# A nanobody against an ABM domain-containing protein

The target is an ABM domain-containing protein.

Target sequence: MFAVVYRWRVRPGKEQLLVDGWHRVTVAIHQECGSYGSRLHKADDGTWVAYARWPDRETREKCGTPDPEGEAMMREAIAEYFPETRLTLVDDLLAEPETD

Starting nanobody, numbered sequentially rather than by an antibody scheme: QVQLVESGGGSVQAGGSLRLSCAASGSILDFSIVGWFRQAPGKEREGVAALSVGSGKAYYADSVKGRFTVSLDNAKNTVYLQMNSLKPEDTALYYCAANYWLFSRVLEEDAYFYWGQGTQVTVSA

Here is the predicted structure of the unmutated complex.
Amino acid sequence: MFAVVYRWRVRPGKEQLLVDGWHRVTVAIHQECGSYGSRLHKADDGTWVAYARWPDRETREKCGTPDPEGEAMMREAIAEYFPETRLTLVDDLLAEPETD
Amino acid sequence: QVQLVESGGGSVQAGGSLRLSCAASGSILDFSIVGWFRQAPGKEREGVAALSVGSGKAYYADSVKGRFTVSLDNAKNTVYLQMNSLKPEDTALYYCAANYWLFSRVLEEDAYFYWGQGTQVTVSA
């Protein structure tokens, strides 16, 4: 499994626009490229952090940009971009939250 | 923050070649996309070429296909634009641009957050 962490600073008042844009992009790349989805977080320092999962690097690299409208929403919402962090899974100890 | 610096501009006669270089104050490999733009006097700035850093996929404007080549040298931390068969209409200020996110339409200015100050290319008839 391969994962990527993204970090952004969001323009004041554009937080929901980022959420909606990232939602669209995540759904599109999952459906069209076979990604394993993402989680979007608001960090305590005010940045926004997304954790995205993929089967492997090649699958991510072959994925184009299947949702131009979602990308336009992200472009409008993001004030600052930071380098991505690429992650290879070494040990998976995540527990599923209890449902029910 | 991160700075992009172009080099390799100059004057050349039509039919000649030049190679432009783009370096970053940090690692150029941290970017998702590096693009080359140009602005001729009295014209809007236009996308010329771009390189997806992760995949190595290259993109070209129709006006330069077959004449220009974008490439990355990992060892030198540099992206190049090789310009062959130069024409007077290629005369422009050439900019390197980059972003940490790969948008669609990679030859459009709004896909890029970071910009260099440009290097002049002049092609004499």

All structures and binding outcomes here are computed predictions, and none has been checked by experiment.

## The CDR loops and the target's aromatic residues

The first mutant is G54R/F113I/Y114D. In the starting nanobody, G54 of CDR2 only grazes target E61. In CDR3, F113 rests against target A79, E80 and Y81, and Y114 hydrogen-bonds to the backbone of Y81. By the model, this mutant is less likely to bind, so the starting design remains the parent, the best design so far and the one that receives the next mutations. No reliable bound structure emerges, leaving no contacts to show which mutation is responsible.

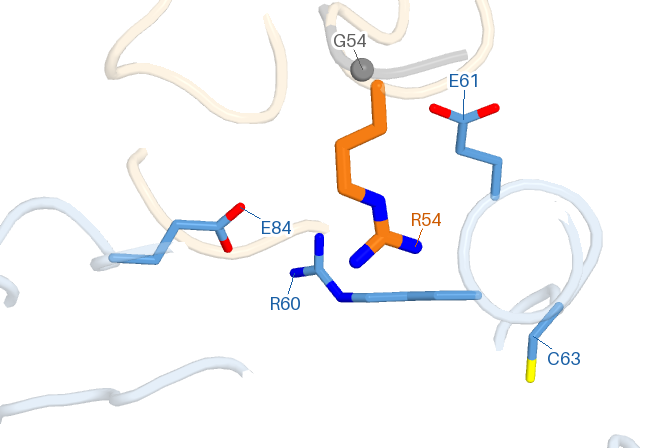
G54R near target R60, E61, C63 and E84, with the old side chain in gray, the new one in orange and target residues in blue. Dashes in these pictures mark polar contacts in a single prediction; the discussion ignores those that don't recur across predictions.

W101M changes a CDR3 tryptophan that sits against target Y6, W8, W22, M74 and Y81. The model finds the mutant far more likely to bind, and it becomes the parent. M101 touches W8, M74 and Y81, giving up Y6 and W22. A plausible reading is that this largely aromatic pocket accommodates a slim, flexible hydrophobic chain more comfortably than a rigid indole. Touching more residues need not mean fitting better.

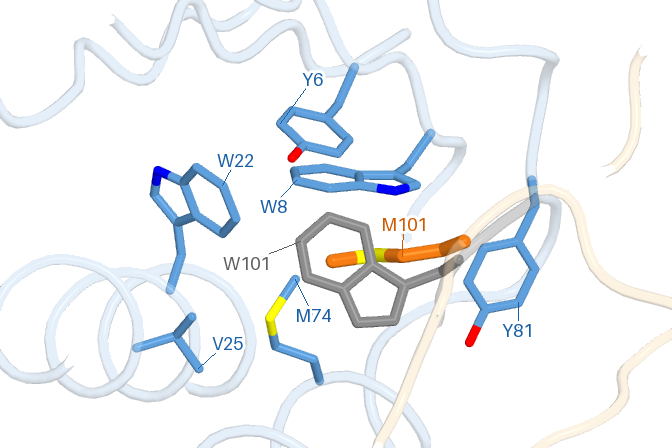
W101M among target Y6, W8, W22, V25, M74 and Y81.

## Around target E71 and Y81 to P83

G54S/Y100F/S104L alters the glycine beside target E61 and two CDR3 residues. Y100 lies across target Y81, F82 and P83, while S104 hydrogen-bonds to target E71 through both backbone and side chain. This mutant is predicted to be far less likely to bind than the parent. S54 and F100 keep the old contacts, whereas L104 reaches target T65 and P68 but retains only the backbone bond to E71. Taking a hydroxyl away from a carboxylate may be the cost, although the other mutations cannot be cleared.

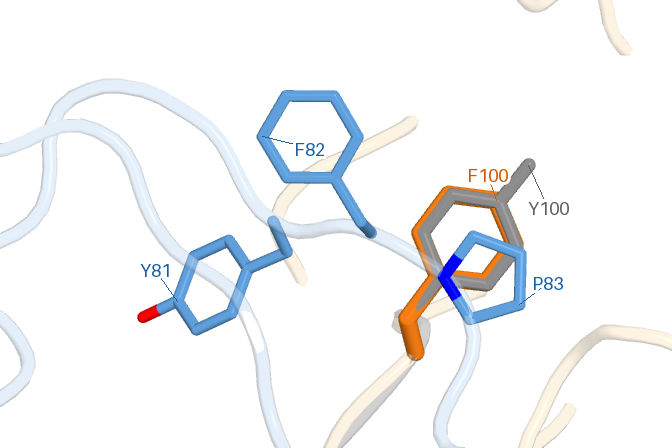
Y100F beside target Y81, F82 and P83.

In S32A/Y100S/S104A, the CDR1 residue S32, which brushes target E84, changes along with the ring on Y81 to P83 and the serine bonded to E71. Binding becomes far less likely in the model, and the mutant cannot be placed on the target with any certainty. Serine cannot cover the surface a tyrosine does, and alanine has no hydroxyl to offer, so either CDR3 loss could matter.

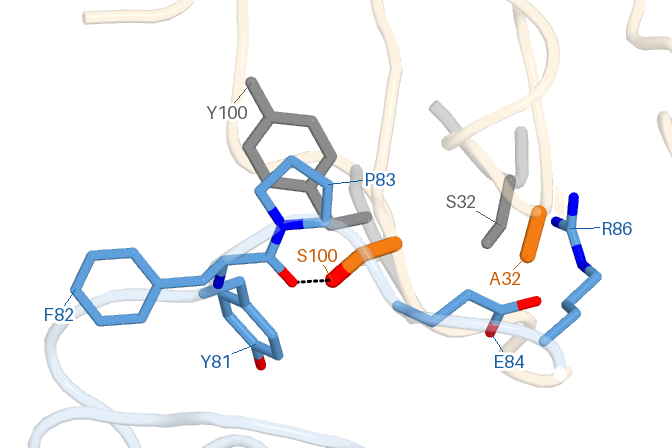
Y100S and S32A with target Y81, F82, P83, E84 and R86.

S32V/Y100I/F103D revisits S32 and Y100 and also replaces F103, which leans on target E71, R75 and Y81. The model rates it far less likely to bind and gives no dependable pose. Two aromatic rings leave the neighborhood of Y81 at once, and an aspartate at 103 would bring negative charge toward E71. Both are reasonable suspects, but neither is tested alone.

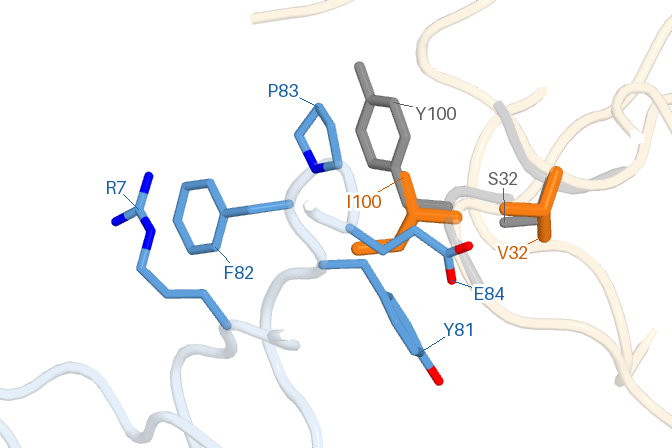
Y100I and S32V laid onto the parent's pose, with target R7, Y81, F82, P83 and E84.

Next is D30E/Y100F/S104R. D30, in CDR1, shares target P83 with Y100, and S104 is the partner of target E71. The computed result is a mutant far less likely to bind, with no well-defined position on the target. The first two mutations are chemically mild, which casts suspicion on the long arginine. However, Y100F has appeared only in mutants that fare badly, so the tyrosine hydroxyl may matter too.

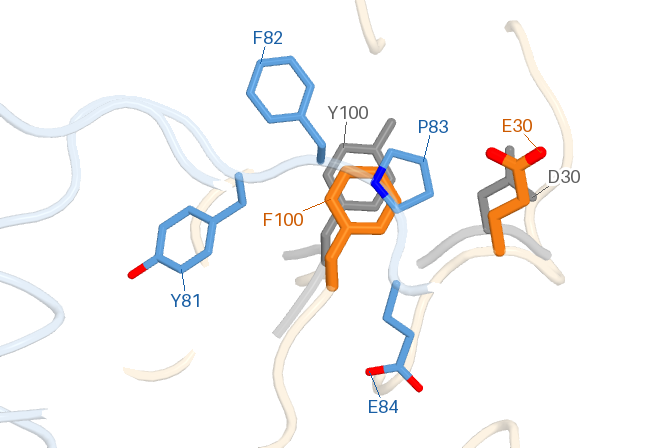
Y100F and D30E next to target Y81, F82, P83 and E84.

G54S/N99I/S104R leaves Y100 alone and changes its neighbor N99, which contacts target Y81, together with the residues facing E61 and E71. It too is far less likely to bind by the model, and its placement is uncertain. Arginine might seem a natural partner for a glutamate, yet every mutant that replaces S104 falls well behind. This suggests that E71 suits a short hydrogen-bond donor here, with the caveat that S104 never changes by itself.

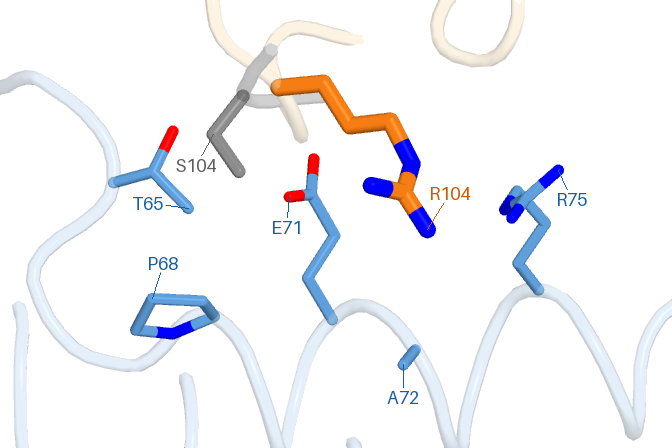
S104R near target T65, P68, E71, A72 and R75.

## Opposite target R75

The parent still carries only W101M when D110W is tried. D110, in CDR3, lies against target R75 and forms both a salt bridge and a backbone hydrogen bond with it. The model judges the mutant less likely to bind. W110 preserves the packing and the backbone bond, but cannot pair charges. Aromatic rings can stack favorably on arginine, but any such benefit seems too small to offset the added bulk or lost charge.

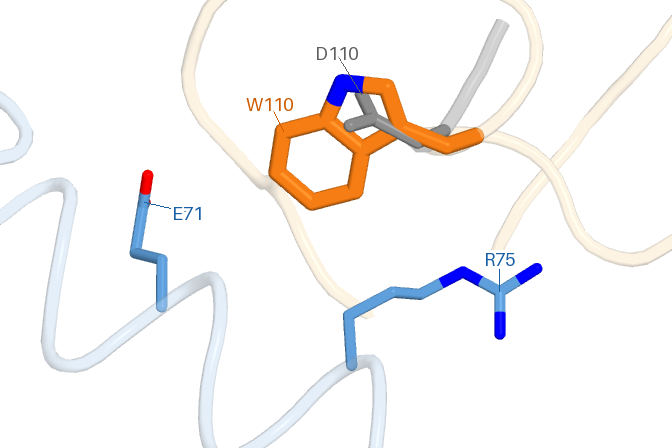
D110W with target E71 and R75.

D110Y puts a different ring in place of the same salt-bridging aspartate. This time the prediction is that binding is far less likely. Y110 keeps the packing and backbone bond with target R75, loses the salt bridge, and adds a hydrogen bond to target E71. These contacts do not explain why tyrosine fares worse than tryptophan, and they show that an extra hydrogen bond is no guarantee of improvement.

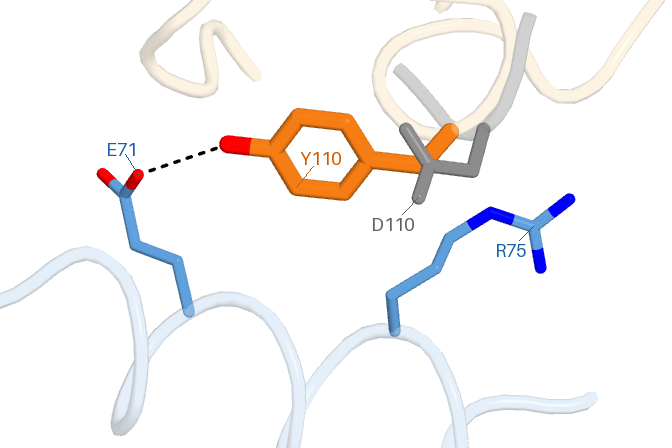
D110Y with target E71 and R75.

## CDR2 and the CDR3 flanks

F113T trims the ring that covers target A79, E80 and Y81. By the model, the mutant is about as likely to bind as the parent, which is kept. T113 makes only glancing contact with Y81, and two hydrogen bonds disappear elsewhere: the backbone bond between binder D110 and target R75, and the bond from binder Y114 to the backbone of target Y81. Apparently neither the ring nor these bonds are essential.

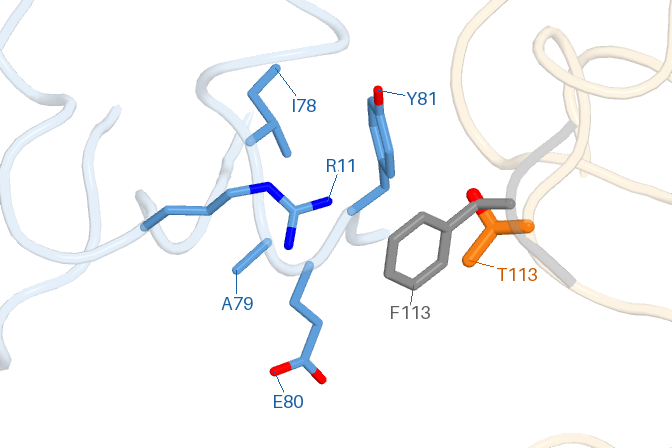
F113T near target R11, I78, A79, E80 and Y81.

S52W/G54A/F113K replaces that same ring and two CDR2 residues: S52, which has no consistent target contact, and G54, at the fringe of target E61. The model makes this mutant more likely to bind, and all three mutations pass into the new parent.

W52 now lies against target R60 and E61, and A54 meets target R86. K113 touches Y81 and hydrogen-bonds to the backbone of A79, although it sits near the like-charged target R11. Elsewhere, binder S32 gains a hydrogen bond to target E84, while Y114 loses its bond to Y81. The broader CDR2 contact is an appealing explanation, since tryptophan can cover the aliphatic stems of charged side chains, but the credit belongs to the set.

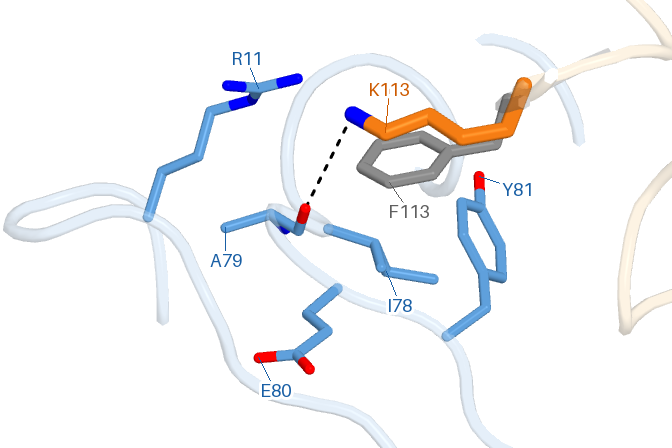
F113K near target R11, I78, A79, E80 and Y81.

R105Y changes a CDR3 arginine that only skims target T65. The mutant comes out far less likely to bind in the prediction. Y105 finds no lasting partner, the nanobody shifts on the target, and D110 stops packing against target R75. The arginine may help shape or orient the loop, a role that its slight direct contact would not reveal.

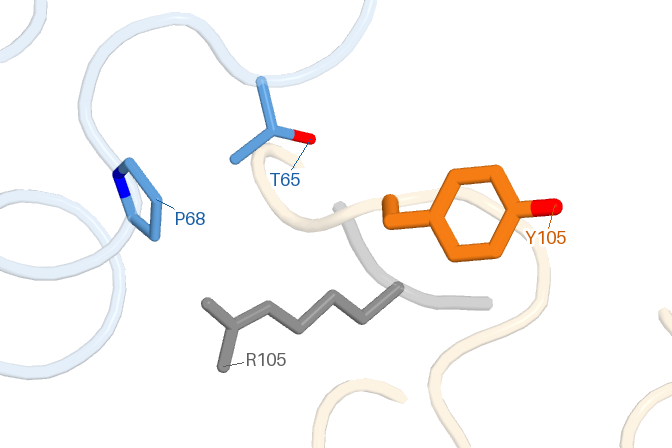
R105Y beside target T65 and P68.

S55A removes the hydroxyl from a CDR2 serine resting on target E61. Binding is more likely by the model, and the mutation is carried forward into the parent. A55 rests on the same glutamate, so the contacts do not account for the gain. Perhaps a methyl group is easier to bury here than a hydroxyl that makes no hydrogen bond to the target.

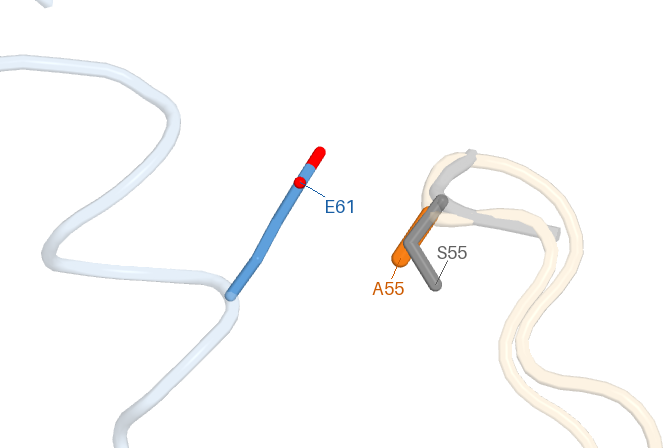
S55A against target E61.

## The pocket at target W8 and its surroundings

M101W restores the original tryptophan in the current parent, where M101 touches target Y6, W8, M74 and Y81. The model considers the reversion far less likely to bind. W101 keeps all those neighbors and adds W22. Single mutations in both directions, on different parents, now agree on methionine, which supports the idea that the indole fits this pocket poorly.

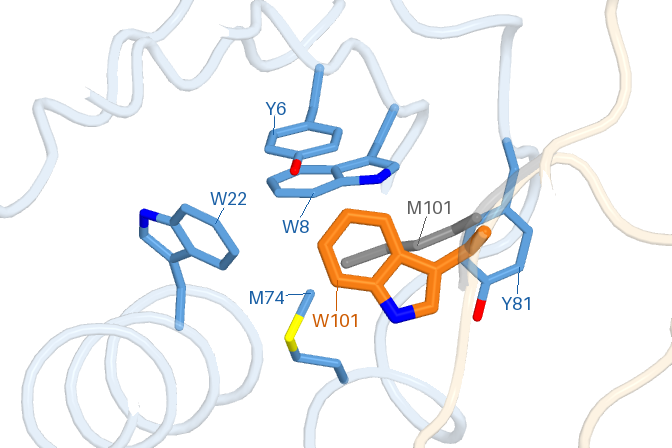
M101W among target Y6, W8, W22, M74 and Y81.

W52N/M101W/R105G combines that reversion with changes to W52, on target R60 and E61, and R105, which in this parent lies against target P68. Predicted binding is again far less likely. W101 regains W22, but N52 and G105 hold no stable contacts, and binder A54 loses target R86. Since M101W alone causes a large drop, this mutant says little about the other two mutations.

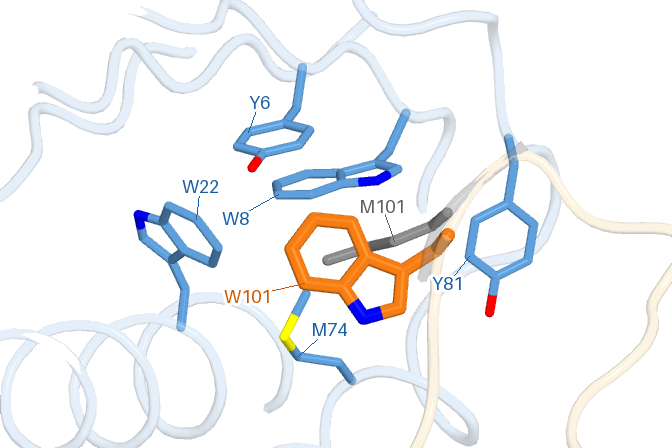
M101W in the triple mutant, with target Y6, W8, W22, M74 and Y81.

D110S puts a small, neutral residue in place of the aspartate paired with target R75. The model sees essentially no change in the likelihood of binding, and the parent stays. S110 still touches R75, without the salt bridge or the backbone hydrogen bond. The charge pair therefore looks dispensable, at least in this parent, and the earlier trouble with tryptophan and tyrosine more probably comes from their size.

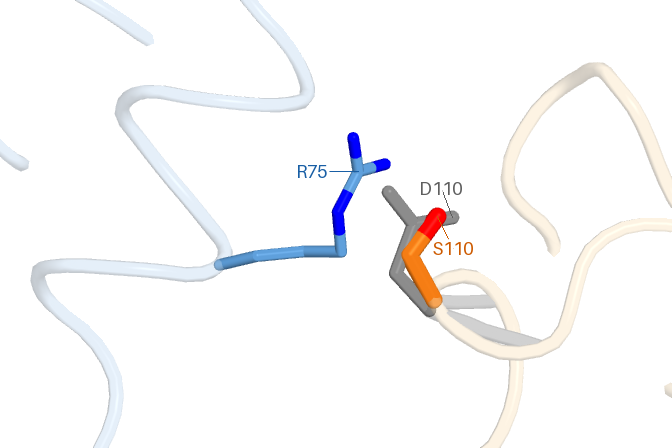
D110S opposite target R75.

F103L/R105P/Y114E alters three CDR3 residues: F103 on target E71, R75 and Y81, R105 on P68, and Y114, now only faintly in touch with Y81. This mutant is modelled as far less likely to bind, and it docks differently. L103 moves onto target Y6, W22 and M74, with a backbone hydrogen bond to W8. P105 lands on Y81, F82 and P83, and E114 has no regular partner. Positions 103 and 105 thus occupy surfaces that M101 and Y100 cover in the parent. Proline's restricted backbone might promote this rearrangement, though it is not tested separately.

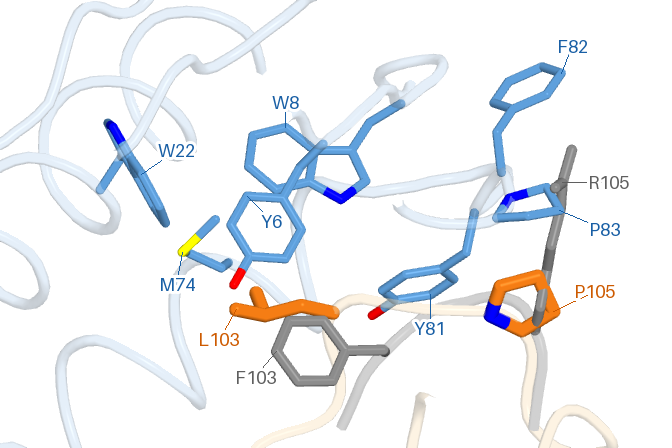
F103L and R105P, with the parent laid onto the new pose, among target Y6, W8, W22, M74, Y81, F82 and P83.

D30M/S32G/D110N changes the residue on target P83, the serine hydrogen-bonded to target E84, and the aspartate paired with target R75. By the model, it is less likely to bind. M30 stays on P83, G32 loses E84, and N110 keeps only its packing against R75. Because D110S tolerates the same losses at R75, the CDR1 mutations are the likelier cause, perhaps through the missing hydrogen bond or glycine's flexibility.

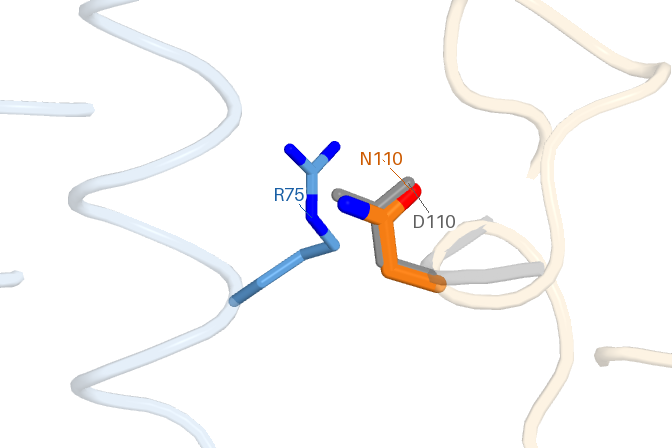
D110N opposite target R75.

## What this target wants from a binder

The best design overall carries S52W/G54A/S55A/W101M/F113K. The model predicts its interface with confidence and finds it far more likely to bind than the starting nanobody.

Its sequence: QVQLVESGGGSVQAGGSLRLSCAASGSILDFSIVGWFRQAPGKEREGVAALWVAAGKAYYADSVKGRFTVSLDNAKNTVYLQMNSLKPEDTALYYCAANYMLFSRVLEEDAYKYWGQGTQVTVSA

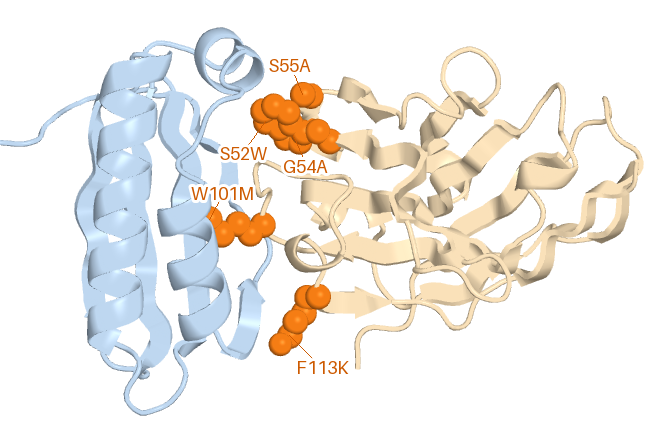
The whole final complex, with the target in pale blue, the nanobody in pale orange and side chains that differ from the start as orange spheres.

The predictions favor a CDR3 gathered around target Y81, which binder N99, Y100, M101, F103 and K113 all touch. The clearest preference is for flexible, hydrophobic methionine over tryptophan at 101, facing target Y6, W8 and M74. They also favor keeping R105. Combined mutants suggest, less firmly, keeping the aromatic Y100 and F103, and the small hydroxyl-bearing S104 and S32 opposite target E71 and E84.

In CDR2, the model prefers alanine to serine at 55, against target E61. It also favors a broad ring at 52 on target R60 and E61, alanine at 54 on R86, and lysine at CDR3 position 113, though only as a group. Positions 110 and 113 each tolerate a small polar residue.

The changes the predictions argue against are tryptophan at 101, bulky aromatics at 110, tyrosine at 105, and combinations that disturb Y100, F103 or S104.